# Side-chain replacements in a minibinder against Trichophyton SSCRP

The target is the SSCRP protein from Trichophyton.

Target sequence: MRFFLASLLLAAAALVSADSGDKIGTLHTDRNCEPEGIDLFDNECTPNPGGSINLAVAGAVCYGFPDEACNEPTTTPDGVQFNNGCDSLDGLEGGDHFLKCFGGN

Starting binder: QKLTSKDVRIFRRLAREINEENPELALKVMVIFFASENMEDTIEKLKISLEDFSEEERKLVEKFIEEMEEELQ

Modelled complex:
Amino acid sequence: MRFFLASLLLAAAALVSADSGDKIGTLHTDRNCEPEGIDLFDNECTPNPGGSINLAVAGAVCYGFPDEACNEPTTTPDGVQFNNGCDSLDGLEGGDHFLKCFGGN
Amino acid sequence: QKLTSKDVRIFRRLAREINEENPELALKVMVIFFASENMEDTIEKLKISLEDFSEEERKLVEKFIEEMEEELQ
């Protein structure tokens, strides 16, 4: 119980803000964020598993890319907005093999 | 690369204006933004690229650069 309570406090702090390189959530091949997700970090080009995103922060905007360097975006300048919790990656499916996300509101 | 969430918010708002007028140009600006180290680097690269744009494209990009510089003050 004591370690669990300390972990909850750290998670709450992560929900307030994110800096470049901070962990902001996980990405999953499963549509309901079932385990075996990969870690998602702010401003880090990451393979898009196509299922779902589980955000640990209040919100993030994500951009899709076909390239592993995340240099050739295929989304509009608005990107795709996600909120805290589990959501589908359907807005980034199609041709986007990689994504970059930025935490915050 | 050292882009922050604030940088992305500024970029989204200002680049939307380009996207409404010229989606192909907005994509070129997006490529530069995501290839850049930070917002200052984005502005520098956009200024260098002005010679490669048409007169109509240049007007949109120059306005974008001016607005970006104001946000960075």

All structures and binding changes here come from a prediction model, and none is measured.

## K2E + R12Y

Binder loop residue K2 grazes target N43. R12, in helix 1, lies against target V61 and D78 and hydrogen-bonds to the D78 backbone.

The design ranks far worse, and the model cannot place it reliably. Losing a positive charge beside acidic D78 is a plausible cause, though K2E may contribute.

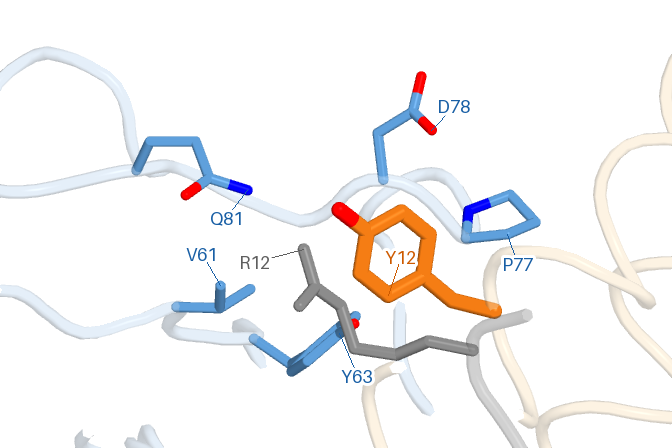
R12Y near target V61, P77 and D78, with the old side chain gray, the new one orange and target residues blue. Here and below, any dashes link polar atoms that lie close in one sampled model; a bond that most other predictions lack is treated as absent in the text.

## R12Y + V31A

The same tyrosine replaces R12, now alongside a change to helix 2 residue V31, which brushes target N71, E72 and P73.

Binding is predicted to weaken sharply, again without a dependable pose. R12Y is common to both designs, making it the likelier cause.

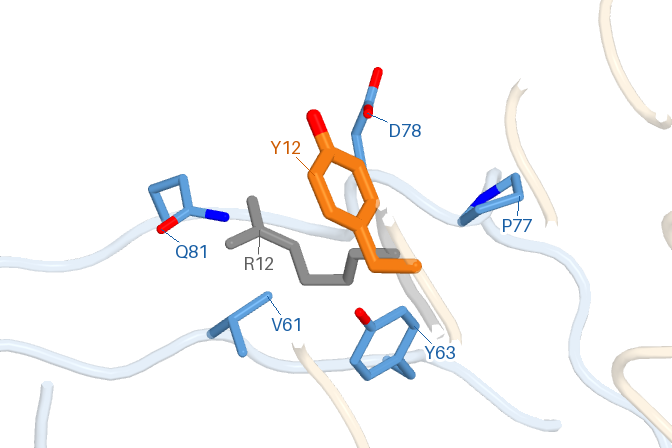
R12Y beside target V61, D78 and Q81.

## L3T + V31T

Binder loop residue L3 makes a backbone hydrogen bond to target N43, while V31 lies at the edge of the interface.

The ranking is essentially unchanged, and the starting binder remains the template. T3 keeps the bond, which needs no particular side chain, and T31 still skims target N71 and P73. Gains and losses elsewhere may cancel.

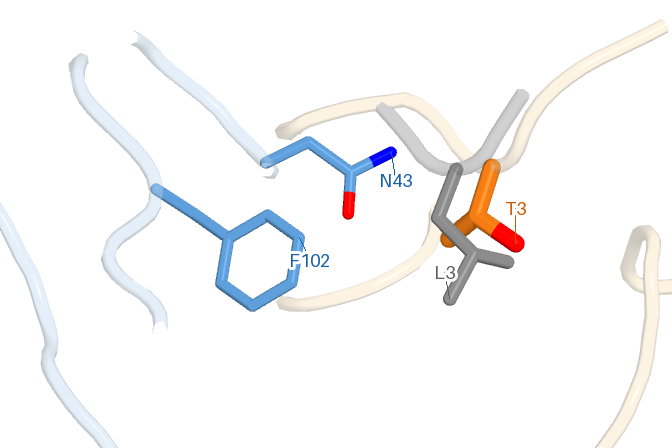
L3T with target N43 and F102.

## K2Q + V8F + F34E

K2 is peripheral. Binder V8, in helix 1, meets target Y63 and F102, and F34, in helix 2, rests on Y63, F65, P73 and F102.

The combination is computed to be strongly unfavorable, with no trustworthy placement. Glutamate would bring charge into an aromatic patch, and F8 may crowd it.

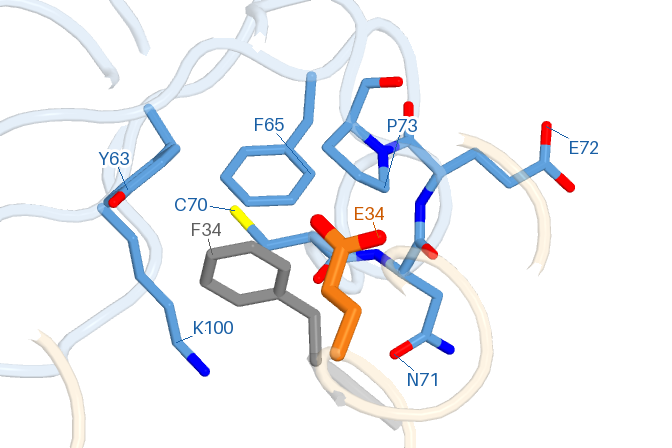
F34E overlaid on the earlier pose, near target Y63, F65 and P73.

## L3M + A15I + F34Y

L3 holds target N43 through its backbone, helix 1 residue A15 touches target P77, and F34 occupies the aromatic patch.

This design ranks far worse, and its position is uncertain. Isoleucine's bulk or tyrosine's hydroxyl might fit poorly, but neither is isolated.

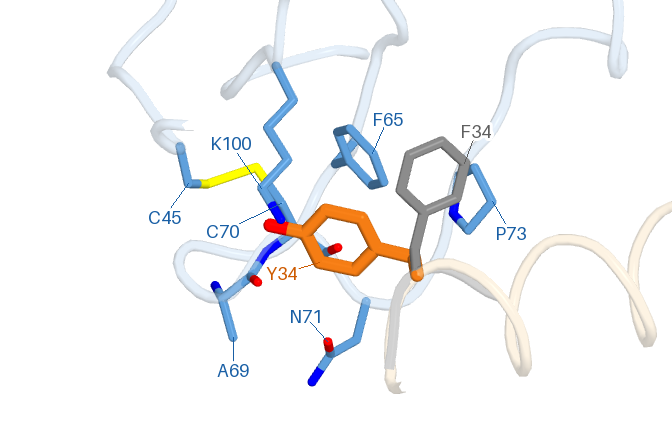
F34Y superimposed on the earlier pose, near target F65, C70 and P73.

## K2R + R9N + M30L

K2 skims target N43, and helix 1 residue R9 leans on target N105. M30, in helix 2, contacts target Y63, P73, T76 and P77.

The replacements are predicted to strengthen binding, and this design becomes the template. N9 hydrogen-bonds to N105, while R2 stays marginal. L30 loses T76 but keeps the tyrosine and prolines, whose rings suit a nonpolar side chain. Binder A26 also reaches P77. The gain cannot be assigned to one replacement.

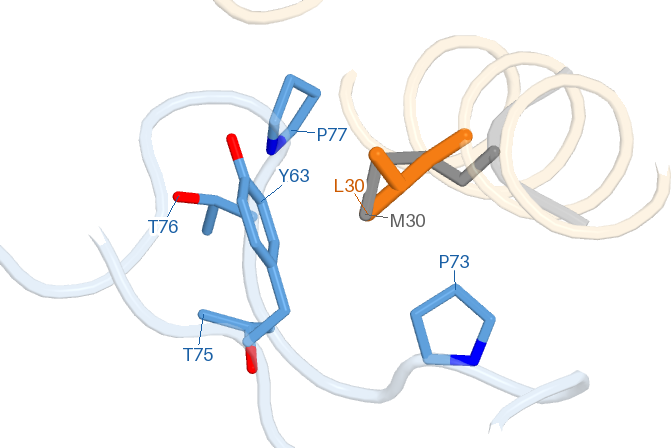
M30L among target Y63, P73, T76 and P77.

## R12H + A26T

R12 still engages target V61 and D78, and helix 2 residue A26 sits against target P77.

The pair is computed to be highly unfavorable, leaving no reliable pose. Histidine is shorter than arginine and mostly neutral, so it probably complements D78 less well. T26 may also crowd P77.

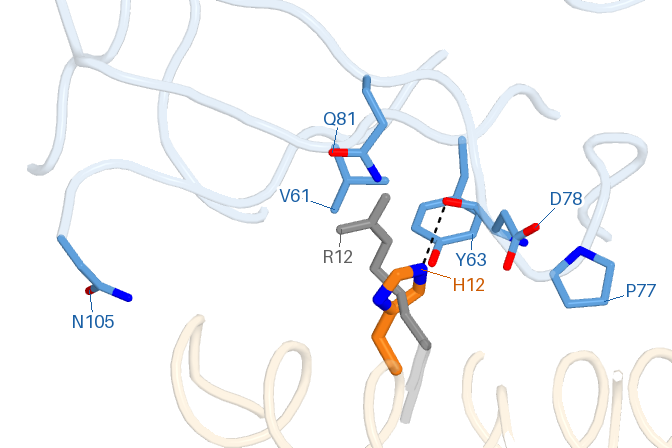
R12H beside target V61 and D78.

## S5G + N19Q + F34M

In helix 1, S5 touches target F102 and hydrogen-bonds to D42, G103 and N105, while N19 meets target P77. F34 contacts target Y63, F65, P73, K100 and F102.

The design ranks better and is the new template. G5 gives up the hydrogen bonds, Q19 reaches T76, and M34 retains the aromatic partners. Binder V8 gains target V61, and binder F11 gains P77. Flexible methionine may let the helices settle more closely, although the three changes are not separated.

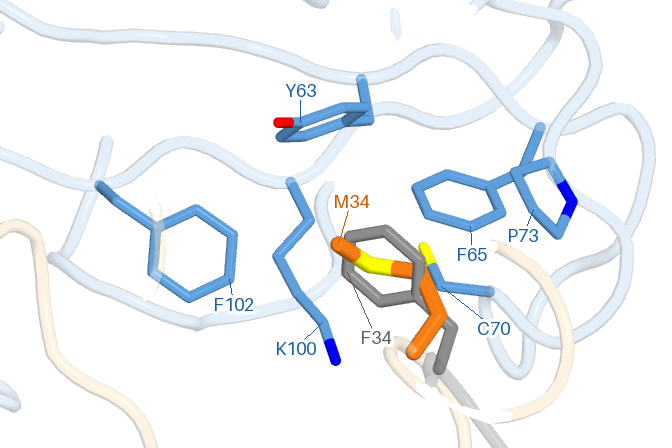
F34M against target Y63, F65 and F102.

## A15V + A26K + L27D

Binder A15 and A26 both touch target P77, and L27, in helix 2, rests on target P73.

Predicted binding weakens greatly. V15 and K26 still reach P77, but D27 makes no lasting contact and binder Q19 leaves target T76. A short, charged aspartate seems a poor partner for proline, and the enlarged residues may add strain.

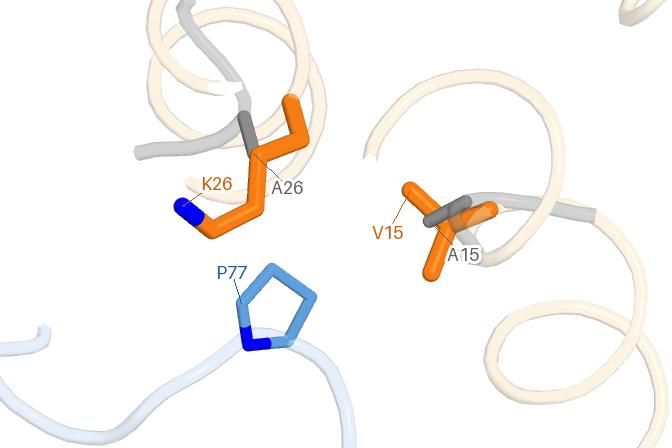
A15V and A26K around target P77.

## L27Q + V31A

Binder L27 and V31 both lie against target P73.

The pair is computed to be favorable and is carried into the template. Q27 hydrogen-bonds to the backbone of target P73 and T75, while A31 keeps the P73 contact. Glutamine's length and donor amide plausibly suit this loop's exposed backbone. Since V31A appears in this gain, suspicion for the earlier R12Y + V31A loss falls more firmly on R12Y.

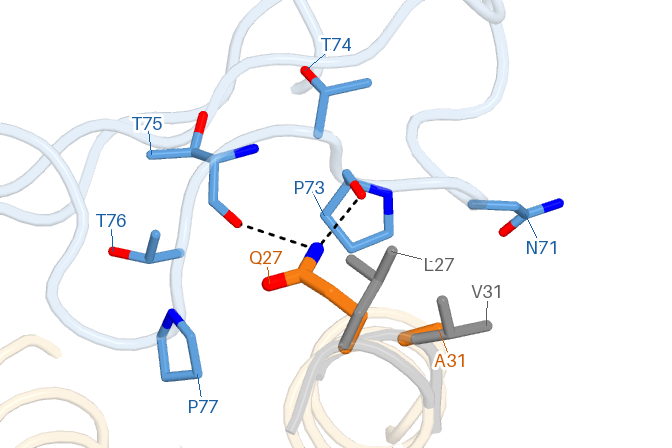
L27Q and V31A along target P73, T74 and T75.

## R2H + L3S + Q27T

Binder R2 and L3 now both hydrogen-bond with target N43, and Q27 bonds to the P73 and T75 backbone.

The design ranks far worse. H2 and S3 lose steady contact, and T27 only grazes P73, probably being too short to bond there. Two separate attachments are lost together, so either could matter.

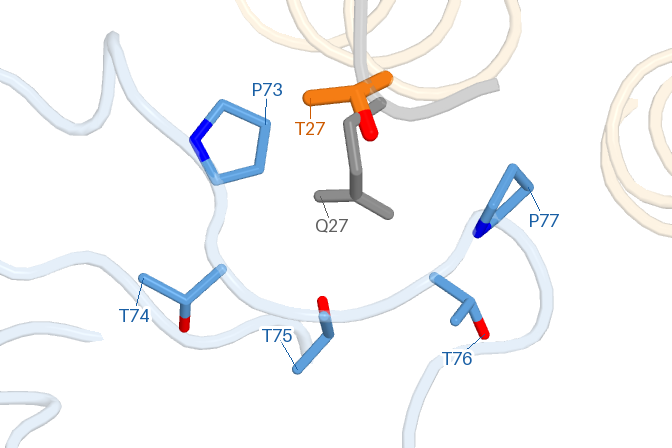
Q27T near target P73 and T75.

## R12L + R16G

R12 contacts target V61 and D78, whereas helix 1 residue R16 has no persistent partner in this template.

Binding is predicted to weaken substantially. L12 touches target P77 and D78 but makes no hydrogen bond, and G16 remains unengaged. Binder V8 loses target Y63, and F11 loses P77. Glycine may loosen the helix, compounding the loss of R12.

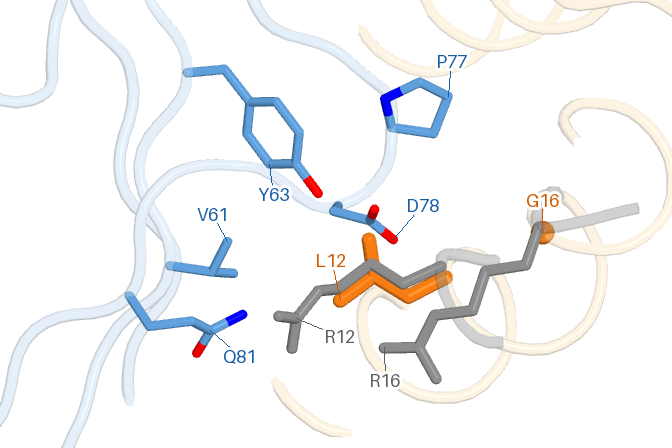
R12L and R16G near target V61, P77 and D78.

## T4H + R12M + L30H

Binder loop residue T4 brushes target F102, R12 bonds to the D78 backbone, and L30 covers target Y63, P73 and P77.

The set is computed to be very unfavorable. H4 stays peripheral, and M12 keeps V61 and D78 without the hydrogen bond. H30 retains leucine's partners and adds a bond to the target T75 backbone. That bond may not repay the missing arginine or the burial of a polar ring.

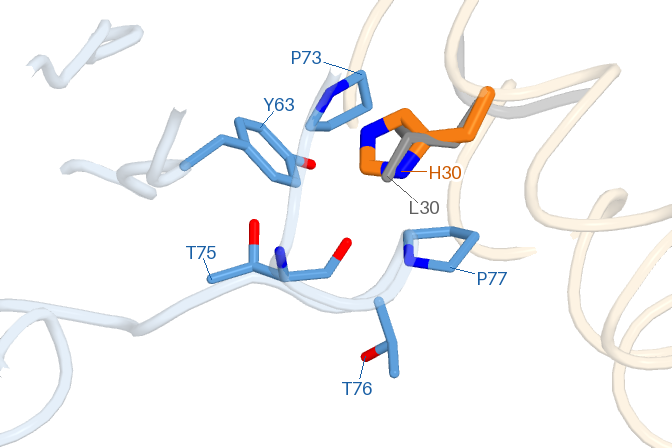
L30H among target Y63, P73, T75 and P77.

## L3A + N9H + L30K

L3 bonds to target N43, N9 now only skims target V61, G104 and N105, and L30 sits among the tyrosine and proline rings.

The design ranks far worse and cannot be positioned with confidence. Lysine's charge on that nonpolar surface is the most obvious suspect.

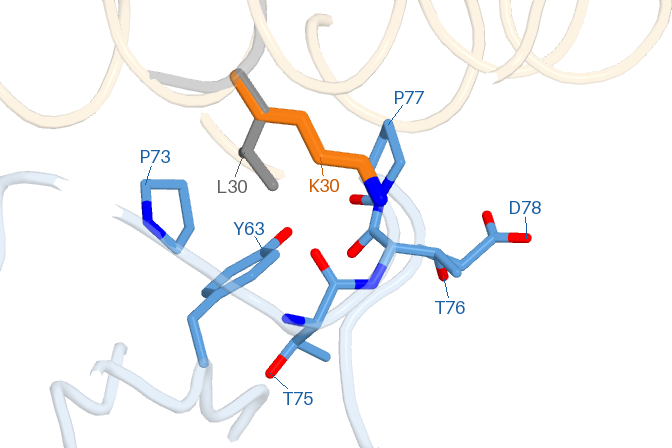
L30K laid onto the earlier pose, near target Y63, P73 and P77.

## R16Q + L30R + A31I

Binder R16 has no steady contact, while L30 and A31 share target P73.

A large weakening is predicted, with no dependable pose. Arginine again puts charge at position 30, and isoleucine may overfill the neighboring space.

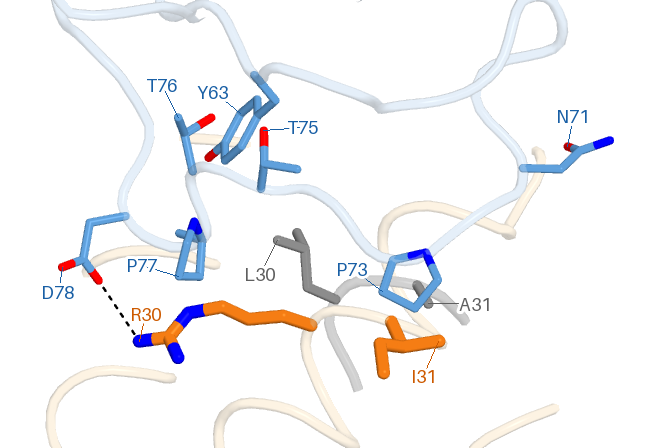
L30R and A31I near target Y63, P73 and P77.

## V8A + R16L + L30I

V8 contacts target V61, Y63 and F102, R16 is unengaged, and L30 spans Y63, P73 and P77.

The design ranks far worse. A8 keeps only F102, and I30 trades Y63 for T76, while L16 gains target P77 and D78. Both positions 8 and 30 thus lose Y63, suggesting that shape matters there as well as hydrophobicity.

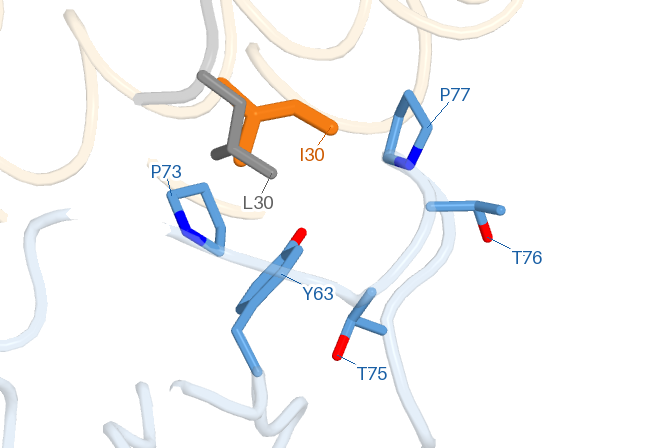
L30I with target Y63, P73, T76 and P77.

## Q19N + M34A

Binder Q19 now touches target P77, and M34 lies across target Y63, F65 and F102.

The pair is computed to be unfavorable. N19 keeps P77. A34 retains only F65 of the aromatics and forms a backbone hydrogen bond to target K100. Alanine probably leaves the patch underfilled.

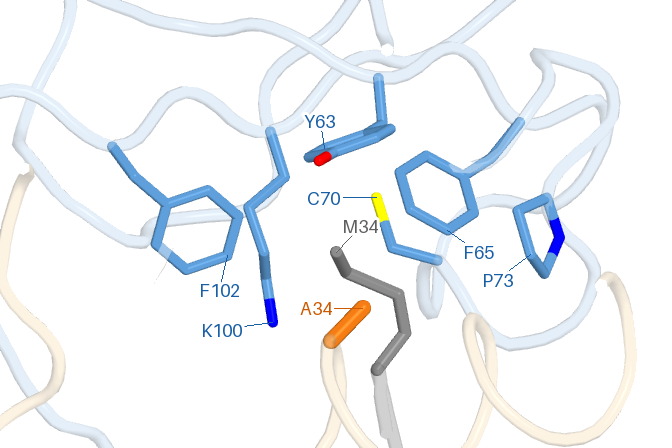
M34A facing target Y63, F65, K100 and F102.

## R16H + A26P

R16 lacks a stable partner, and A26 now only brushes target P77.

Binding is predicted to weaken. Contacts at both positions are unchanged and do not explain the result, though binder V8 loses target V61. Proline may distort helix 2.

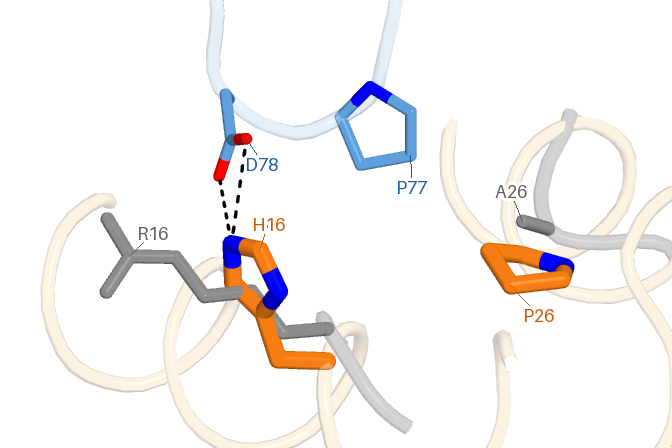
A26P and R16H near target P77 and D78.

## The final design and the target's preferences

The best design carries K2R + S5G + R9N + N19Q + L27Q + M30L + V31A + F34M. It ranks far better than the start, with a confidently predicted interface.

Final binder: QRLTGKDVNIFRRLAREIQEENPELAQKVLAIFMASENMEDTIEKLKISLEDFSEEERKLVEKFIEEMEEELQ

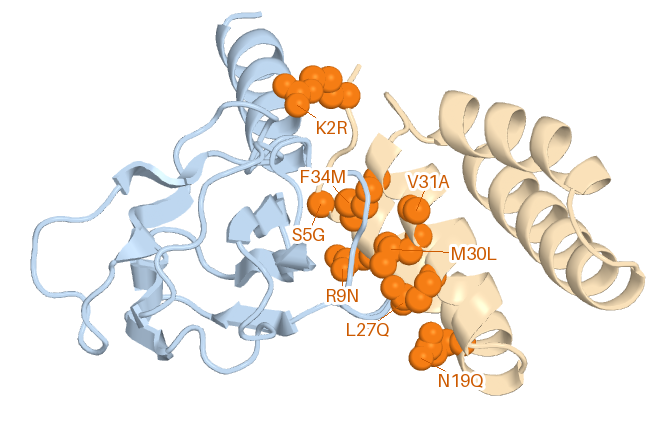
The final complex, with the target pale blue, the binder pale orange and side chains that differ from the start as orange spheres.

The predictions favor a nonpolar core of binder V8, L30 and M34 over target Y63 and its neighbors V61, F65, P73, P77 and F102. Binder F11 and Q19 also cover P77, and small A31 fits against P73.

Around this core, they favor arginine at binder position 12 beside target D78, where every design replacing it ranks far worse. They also favor glutamine at 27, long enough to bond with the P73 and T75 backbone, and keeping R2 and L3 attached to target N43.

Because replacements always come in combinations, individual preferences remain inferences. The predictions argue against charge at binder positions 30 and 34, alanine at 8 or 34, short polar residues at 27, and glycine at 16 or proline at 26 within the helices.